# Editing a minibinder against a DUF6998 domain-containing protein

Target, a DUF6998 domain-containing protein: MMDHDKFRALIKQLYATVNELEAMFPGRNFTPDGHMVGSLGECLVADAYNLELKTASNKGYDAVTETGLEVEVKATQSNSVAFRSQPQHTIIIKILRDGTFEEIYNGPGALVWEQIEGKRLPSNGQFQVSLNKLRRLNQTVAQADRVPRAI

Starting minibinder: SLMEELDKELEDFEELADEPGVFSEQLLAEFQEMLNTAFEALENGDRRRARRMRERGRRIKARAAAARAAQ

Predicted complex (target, then binder):
């Protein structure tokens, strides 16, 4: 059983440490990247939306609801995310400098894919989408199509 | 940072793509291709390729802006 309070405290401590290092060494970036930011996002979303995390070796989906809905989590500390394939459902967050996050999108993957795939198909099969575009799209997601937020 | 610069270029692309008839479909497709290549390169740790593709995208954007101004 995950200790949600300890998890949240550890995340705040992590970002407090990052902020102190950046203050000590101005101009250097100490924020998590790569696999670390991905793992943070998966755990933050699983905690906030009461999801069951899949094992780290499963690259198809990151988590699942009690009803079996497969959720792909995307997390960023910047202002865009990439899509390589259409998930069943996606929750996209921006991790903030205090270790909290902003929900950017919580809805069907198909809705995101329909908005982009029909207009332009990059040669590498991967496309980047800004968070602002995703925030606007999130406003159109029917409430019944969202995964409920536990906190 | 390189990521912040790419994010700004992406927002410019999205704005241009939403204005029908302002820029040619070919220029928009070229811009999108360079941006997506740059993001993929950065994700793979190839910062030199990412910078190179960003600069190509900026040149395409500049050509589109010049063509618009000449209308």
């Amino acid at each position: 059983m995950m200790d949600h309070d300890k998890f949240r405290a550890l995340i705040k401590q992590l970002y407090a440490t990052v902020n102190e290092l950046e203050a000590m060494f101005p101009g250097r970036n100490f924020t998590p990247d790569g696999h670390m930011v991905g793992s943070l996002g998966e755990c933050l979303v699983a905690d906030a939306y009461n999801l069951e995390l899949k094992t780290a070796s499963n690259k198809g989906y990151d988590a699942v609801t009690e009803t079996g809905l497969e959720v792909e989590v995307k997390a960023t500390q910047s202002n865009s995310v990439a899509f390589r394939s259409q998930p069943q459902h996606t929750i996209i967050i921006k991790i903030l400098r205090d270790g909290t996050f902003e929900e950017i999108y919580n809805g069907p993957g198909a809705l995101v894919w329909e908005q982009i795939e029909g207009k332009r198909l990059p040669s590498n099969g991967q496309f980047q989408v800004s968070l602002n575009k995703l925030r606007r799209l999130n406003q159109t997601v029917a409430q019944a199509d969202r995964v409920p937020r536990a906190i | 940072s390189l990521m912040e610069e790419l994010d700004k270029e992406l927002e410019d692309f999205e704005e241009l793509a939403d204005e029908p008839g302002v820029f040619s479909e070919q220029l928009l497709a070229e811009f999108q291709e360079m941006l997506n290549t740059a993001f993929e390169a950065l994700e793979n740790g190839d910062r030199r390729r990412a910078r190179r593709m960003r600069e190509r995208g900026r040149r395409i954007k500049a050509r589109a802006a010049a063509a618009r101004a000449a209308q």

All structures and outcomes here were computed, not measured in an experiment.

## Glu33Ser

Glu33, on the binder's second helix, hydrogen-bonded to the side chain and backbone of Ser123 in a target loop. Glu33Ser was flagged as making little difference to predicted affinity, and the starting design remained the parent. Serine made no lasting target contact, suggesting those bonds were dispensable here.

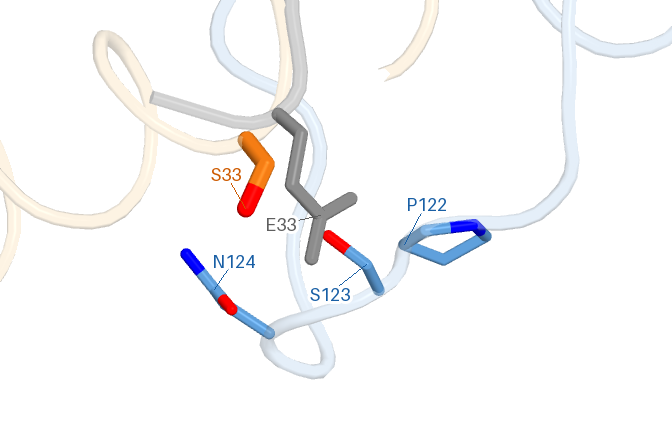
Glu33Ser beside Pro122, Ser123 and Asn124, with the old side chain gray, the new one orange and target residues blue. Dashes in these pictures mark polar contacts in a single prediction; only those that persist from model to model count as bonds in the text.

## Glu33Leu + Asn36His

This mutant replaced Glu33 along with binder Asn36, which touched target Pro122 and bonded to the Gln128 backbone. With both edits, binding was expected to be comparable, and neither was kept. Leucine met target Asn124, while histidine touched Gln126 and bonded to Gln128, perhaps an even trade.

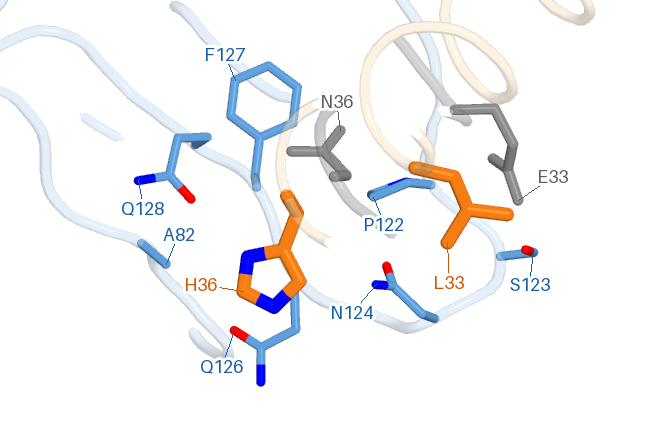
Glu33Leu + Asn36His near target Ser123, Asn124, Gln126 and Gln128.

## Asp18Glu + Asn36Ser

Binder Asp18 grazed target Lys119, and Asn36 lay between Pro122 and Gln128. Predicted affinity increased, making this mutant the parent. Glu18 only brushed target Lys133 and Arg136, whereas Ser36 kept Pro122 and hydrogen-bonded to Asn124 and the Gln126 backbone. A small hydroxyl side chain may suit that loop, though neither edit was tested alone.

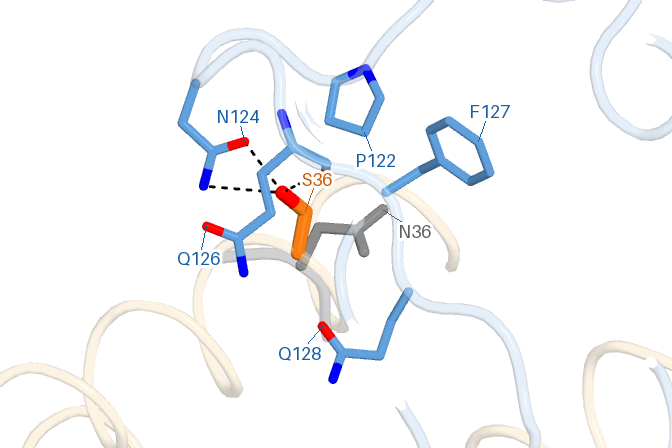
Asn36Ser among target Pro122, Asn124, Gln126 and Gln128.

## Gln32Asn + Glu43Lys

Binder Gln32 rested against target Pro122, and Glu43 formed a salt bridge with Arg84. The computed verdict was strongly unfavorable, and the parent stayed. The mutant could not be placed reliably. Lysine may have repelled Arg84, or asparagine may have fallen short of Pro122.

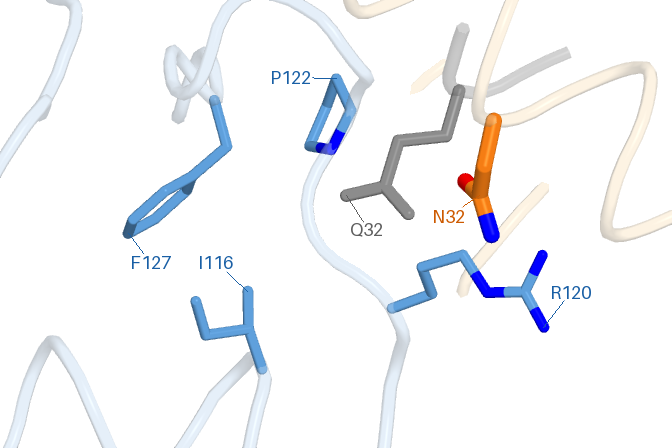
Gln32Asn overlaid on the parent's pose, near target Arg120, Pro122 and Phe127.

## Met3Gln

Met3, near the start of the binder's first helix, leaned on target Ser78. Met3Gln registered as roughly neutral for predicted affinity and was not adopted. Glutamine, similar in length but polar, kept the contact, so a hydrophobic residue seemed unnecessary.

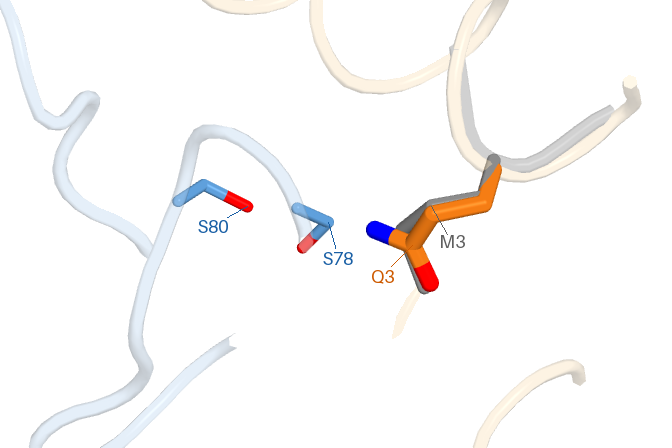
Met3Gln beside target Ser78 and Ser80.

## Met3Ile + Leu10Ile

Binder Met3 touched target Ser78, while Leu10 lay across the strand residues Gln128, Val129 and Ser130. With isoleucine at both positions, modelled binding was far poorer, and the pair was dropped. The pose shifted, both isoleucines only skimmed the target, and binder Glu11 lost its bond to target Asn132. Branching next to the backbone may have spoiled position 10's fit, although that edit was not isolated.

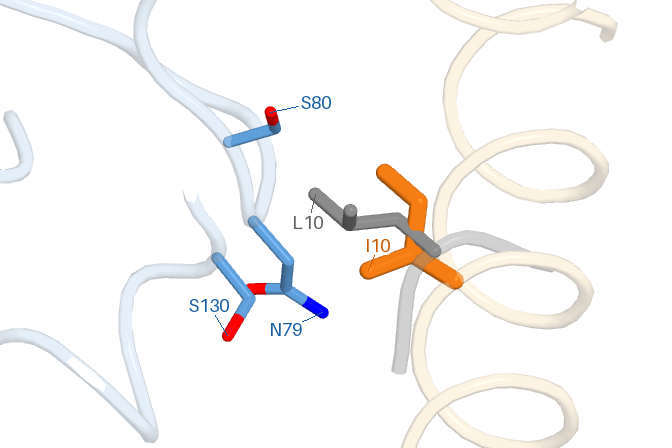
Leu10Ile near target Asn79, Ser80 and Ser130, with the old binder overlaid on the new pose.

## Glu14Asp

Binder Glu14 hydrogen-bonded to the side chain and backbone of target Ser130 and nestled against it and Lys133. Predicted affinity fell sharply, so glutamate stayed. Aspartate still bonded to Ser130 and formed a salt bridge with Lys133, but lost the backbone bond and close packing. The same charge on a shorter arm apparently was not enough.

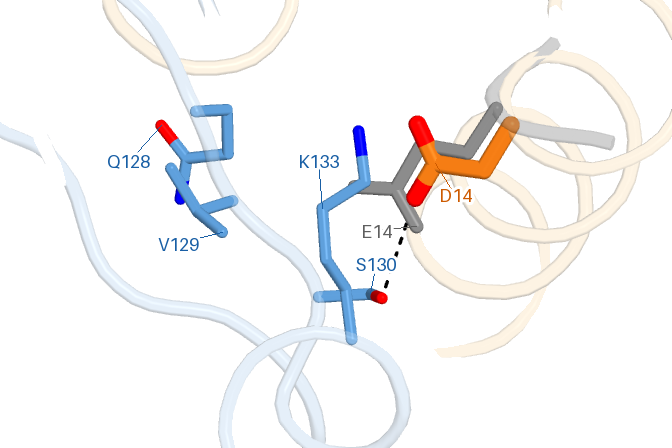
Glu14Asp beside target Ser130 and Lys133.

## Glu33Lys + Phe39Trp

Binder Glu33 held target Ser123, and Phe39 sat against Gln128. The prediction came out heavily against this pair, which was discarded. Lysine kept a bond to Ser123, and tryptophan reached Ser78 as well as Gln128, but binder Met3 and Asp7 lost their links to target Ser78 and Ser80. The larger ring may have crowded that region, though lysine could also have contributed.

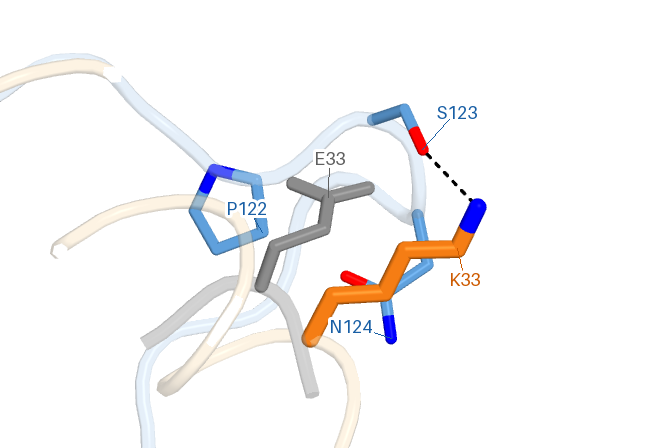
Glu33Lys beside target Pro122, Ser123 and Asn124.

## Met3Gln + Glu33Leu

These edits replaced the binder residues touching target Ser78 and Ser123. The mutant was flagged for a predicted affinity loss and set aside. Both new side chains made only glancing contact, and binder Ser36 and Glu40 lost links to target Gln126 and Asn124. Met3Gln alone had been neutral, which pointed to leucine in this parent, or to the combination.

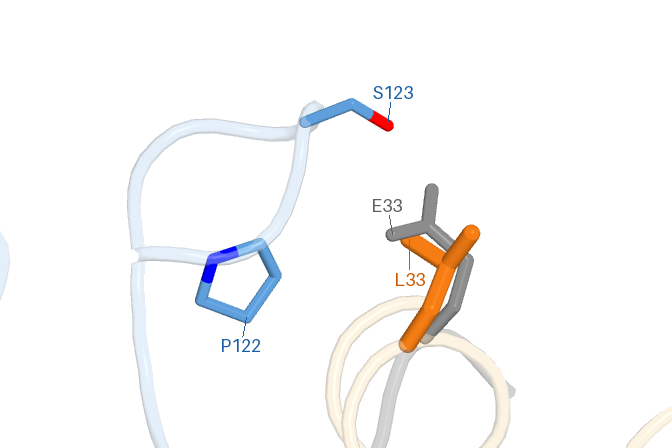
Glu33Leu beside target Pro122 and Ser123.

## Leu10Gln + Gln32Thr

Binder Leu10 covered target Gln128 through Ser130, and Gln32 touched Pro122. Binding was expected to be poorer with these edits, so the parent stood. Gln10 bonded to the Gln128 backbone but left Val129 and Ser130, while Thr32 touched Pro122 and Phe127. The new hydrogen bond probably did not repay the lost hydrophobic cover, though threonine's share was unknown.

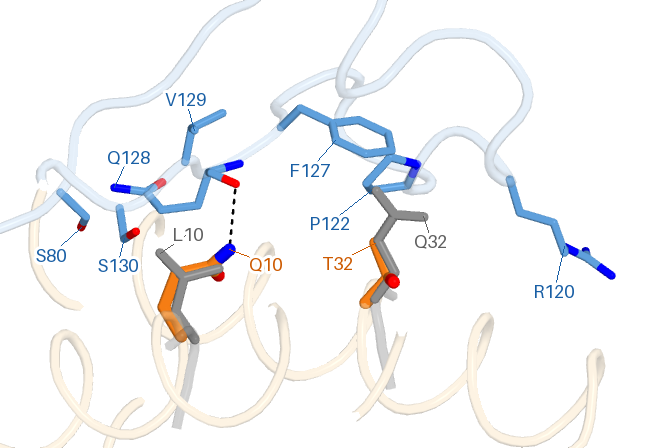
Leu10Gln + Gln32Thr near target Pro122 and Phe127 through Ser130.

## Met3Val

This edit shortened the binder side chain resting on target Ser78. Predicted affinity stayed about level, and methionine was retained. Valine hardly reached Ser78, suggesting that the contact mattered little.

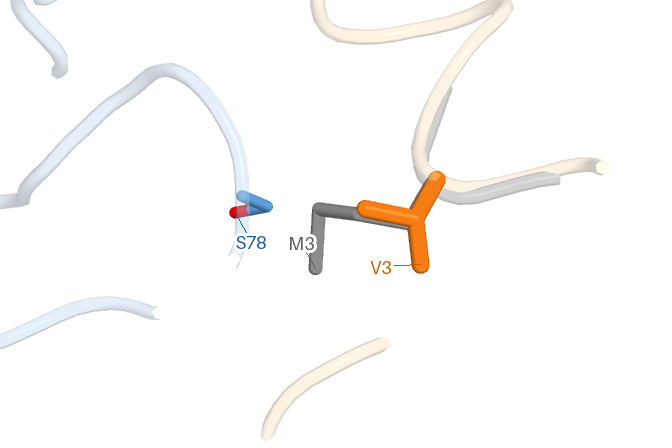
Met3Val beside target Ser78.

## Glu33Phe

An aromatic ring replaced the binder carboxylate bonded to target Ser123. The modelled result was very unfavorable, and the edit was rejected. Phenylalanine touched Ser123 without hydrogen bonds, and binder Glu43 lost its salt bridge to target Arg84. Since serine had shed the Ser123 bonds harmlessly in the starting design, bulk against a polar loop was the likelier problem.

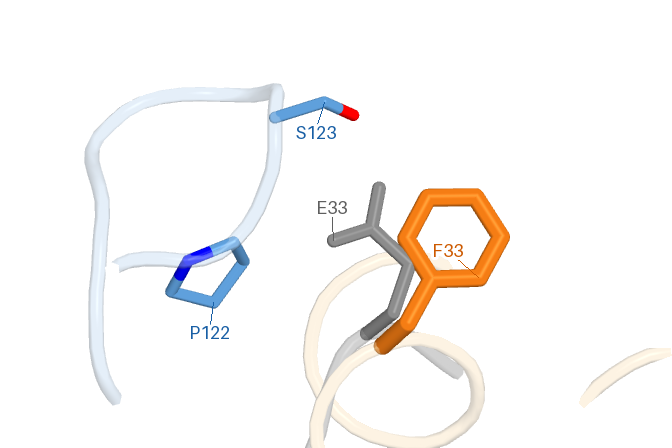
Glu33Phe beside target Pro122 and Ser123.

## Leu10Gly + Glu43Arg

Binder Leu10 lay on the target's Gln128 to Ser130 strand, and Glu43 paired with Arg84. The pair was flagged for a large predicted loss and was not carried forward. Glycine made no lasting contact, and arginine bonded to target Gln126 in place of the salt bridge. Either change could have hurt, and glycine also tends to destabilize helices.

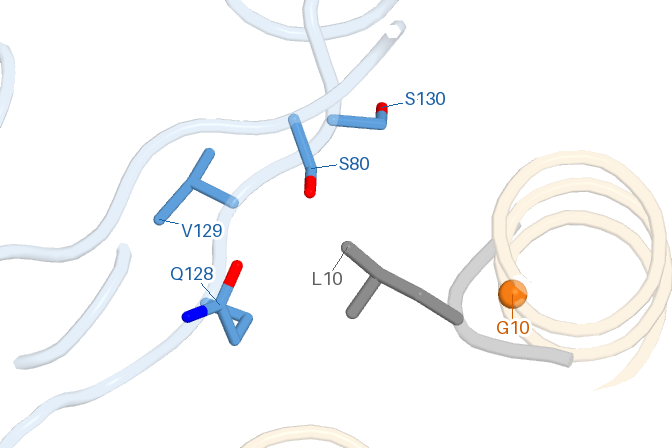
Leu10Gly near target Ser80, Gln128, Val129 and Ser130.

## Phe13Tyr

Phe13, on the binder's first helix, had no persistent target contact. With tyrosine there, binding was predicted to be better, and this mutant became the parent. Tyr13 settled against target Phe127, and binder Gln32 gained packing and a backbone bond with target Gln128, although contacts with Ser78 and Ser80 disappeared. The added hydroxyl may have extended the ring's reach and subtly reseated the binder.

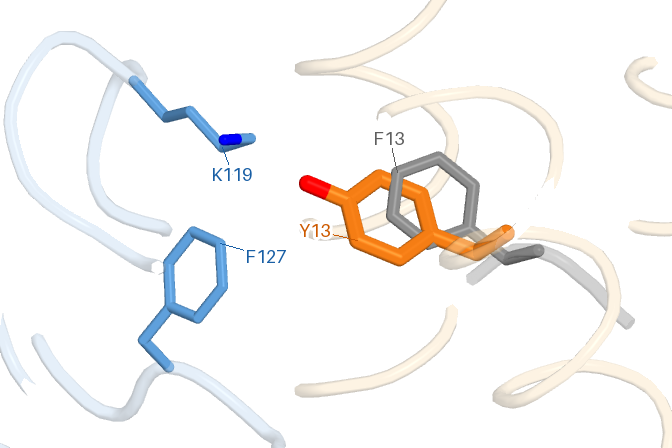
Phe13Tyr near target Lys119 and Phe127.

## Gln26Glu + Phe39Lys

Binder Gln26 brushed target Arg120, and Phe39 rested on Gln128. Computed affinity dropped steeply, leaving the parent in place. No dependable binding pose emerged, so contacts could not show which edit was responsible.

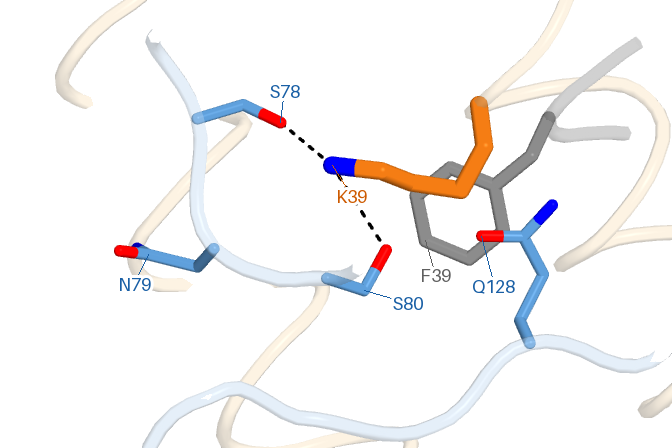
Phe39Lys, from the double mutant, near target Ser78, Asn79, Ser80 and Gln128.

## Phe39Lys

Here only the binder ring lying against target Gln128 was replaced. The predicted verdict was strongly unfavorable, and Phe39 stayed. The model again could not settle on a pose, so this edit was sufficient to explain the previous result. A flexible, charged chain probably could not replace the flat hydrophobic face.

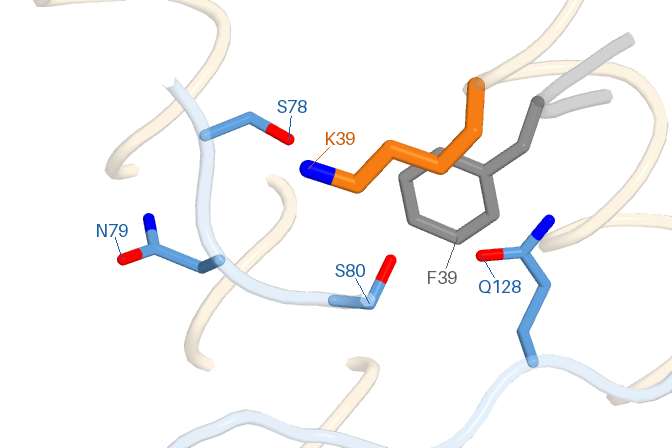
Phe39Lys near target Ser78, Asn79, Ser80 and Gln128.

## Glu14Lys

This edit reversed the charge of the binder residue touching target Ser130 and Lys133. It was flagged for a severe loss of predicted affinity and dropped. The mutant had no trustworthy placement. Lysine cannot accept glutamate's hydrogen bonds and was probably repelled by Lys133.

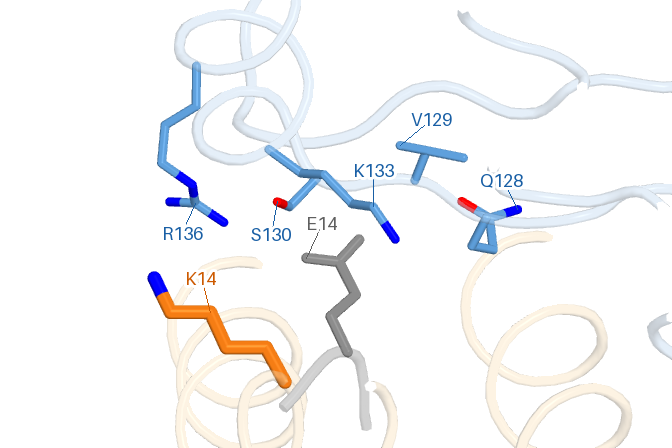
Glu14Lys overlaid on the parent's pose, near target Ser130, Lys133 and Arg136.

## Glu11Thr + Tyr13Phe

Binder Glu11 hydrogen-bonded to target Asn132, and Tyr13 touched Phe127. With these substitutions, expected binding was poorer, and the parent was kept. Threonine merely grazed target Ser130, Phe13 left Phe127, and binder Gln32 let go of target Gln128. Undoing the earlier tyrosine gain likely contributed, leaving threonine's cost unclear.

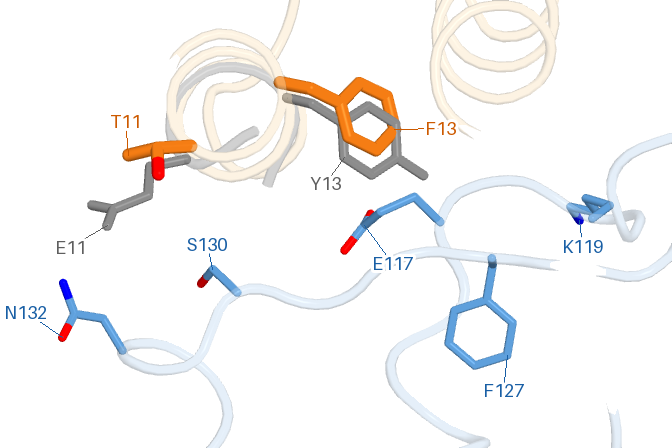
Glu11Thr + Tyr13Phe near target Phe127, Ser130 and Asn132.

## Glu14Asp with Tyr13 present

Binder Glu14, still holding target Ser130 and Lys133, was shortened in the newer parent. Predicted affinity decreased greatly, and the edit was not kept. This time aspartate retained the side-chain and backbone bonds to Ser130 and touched Lys133. Both aspartate mutants lost packing against Ser130, hinting that length mattered, but the contacts did not fully explain so large a drop.

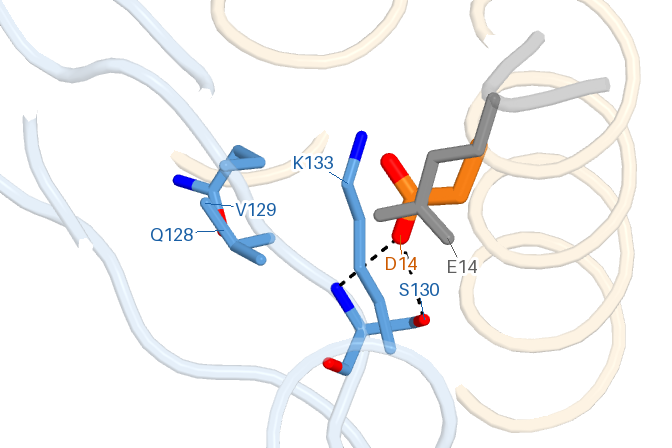
Glu14Asp near target Gln128, Val129, Ser130 and Lys133.

## The final design

The best design carried Phe13Tyr + Asp18Glu + Asn36Ser. It had a confidently modelled interface and was predicted to bind far better than the start.

Final sequence: SLMEELDKELEDYEELAEEPGVFSEQLLAEFQEMLSTAFEALENGDRRRARRMRERGRRIKARAAAARAAQ

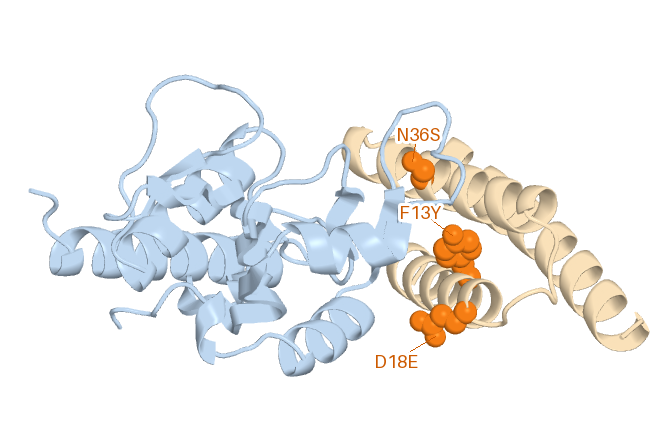
The final complex, with the target pale blue, the binder pale orange and the side chains that differ from the start as orange spheres.

## What this target wants from a binder

The predictions favor a binder that covers the target's Phe127 to Ser130 strand. The clearest preferences were a full-length glutamate at binder position 14 for Ser130 and Lys133, tyrosine at 13 for Phe127, and phenylalanine at 39 for Gln128. Hydrophobic Leu10 on that strand, Glu11 facing target Asn132, Gln32 against Pro122 and acidic Glu43 near Arg84 also looked worth keeping, though they were only changed in pairs.

At the target's Pro122 to Gln126 loop, the predictions favor a small, hydrogen-bonding serine at binder position 36, with the caveat that it arrived alongside Glu18. Binder position 33 accepted glutamate or, in the starting design, serine, and position 3 tolerated glutamine or valine. The changes to avoid, by these predictions, are shortening or reversing the charge at 14, lysine at 39 and a bulky ring at 33.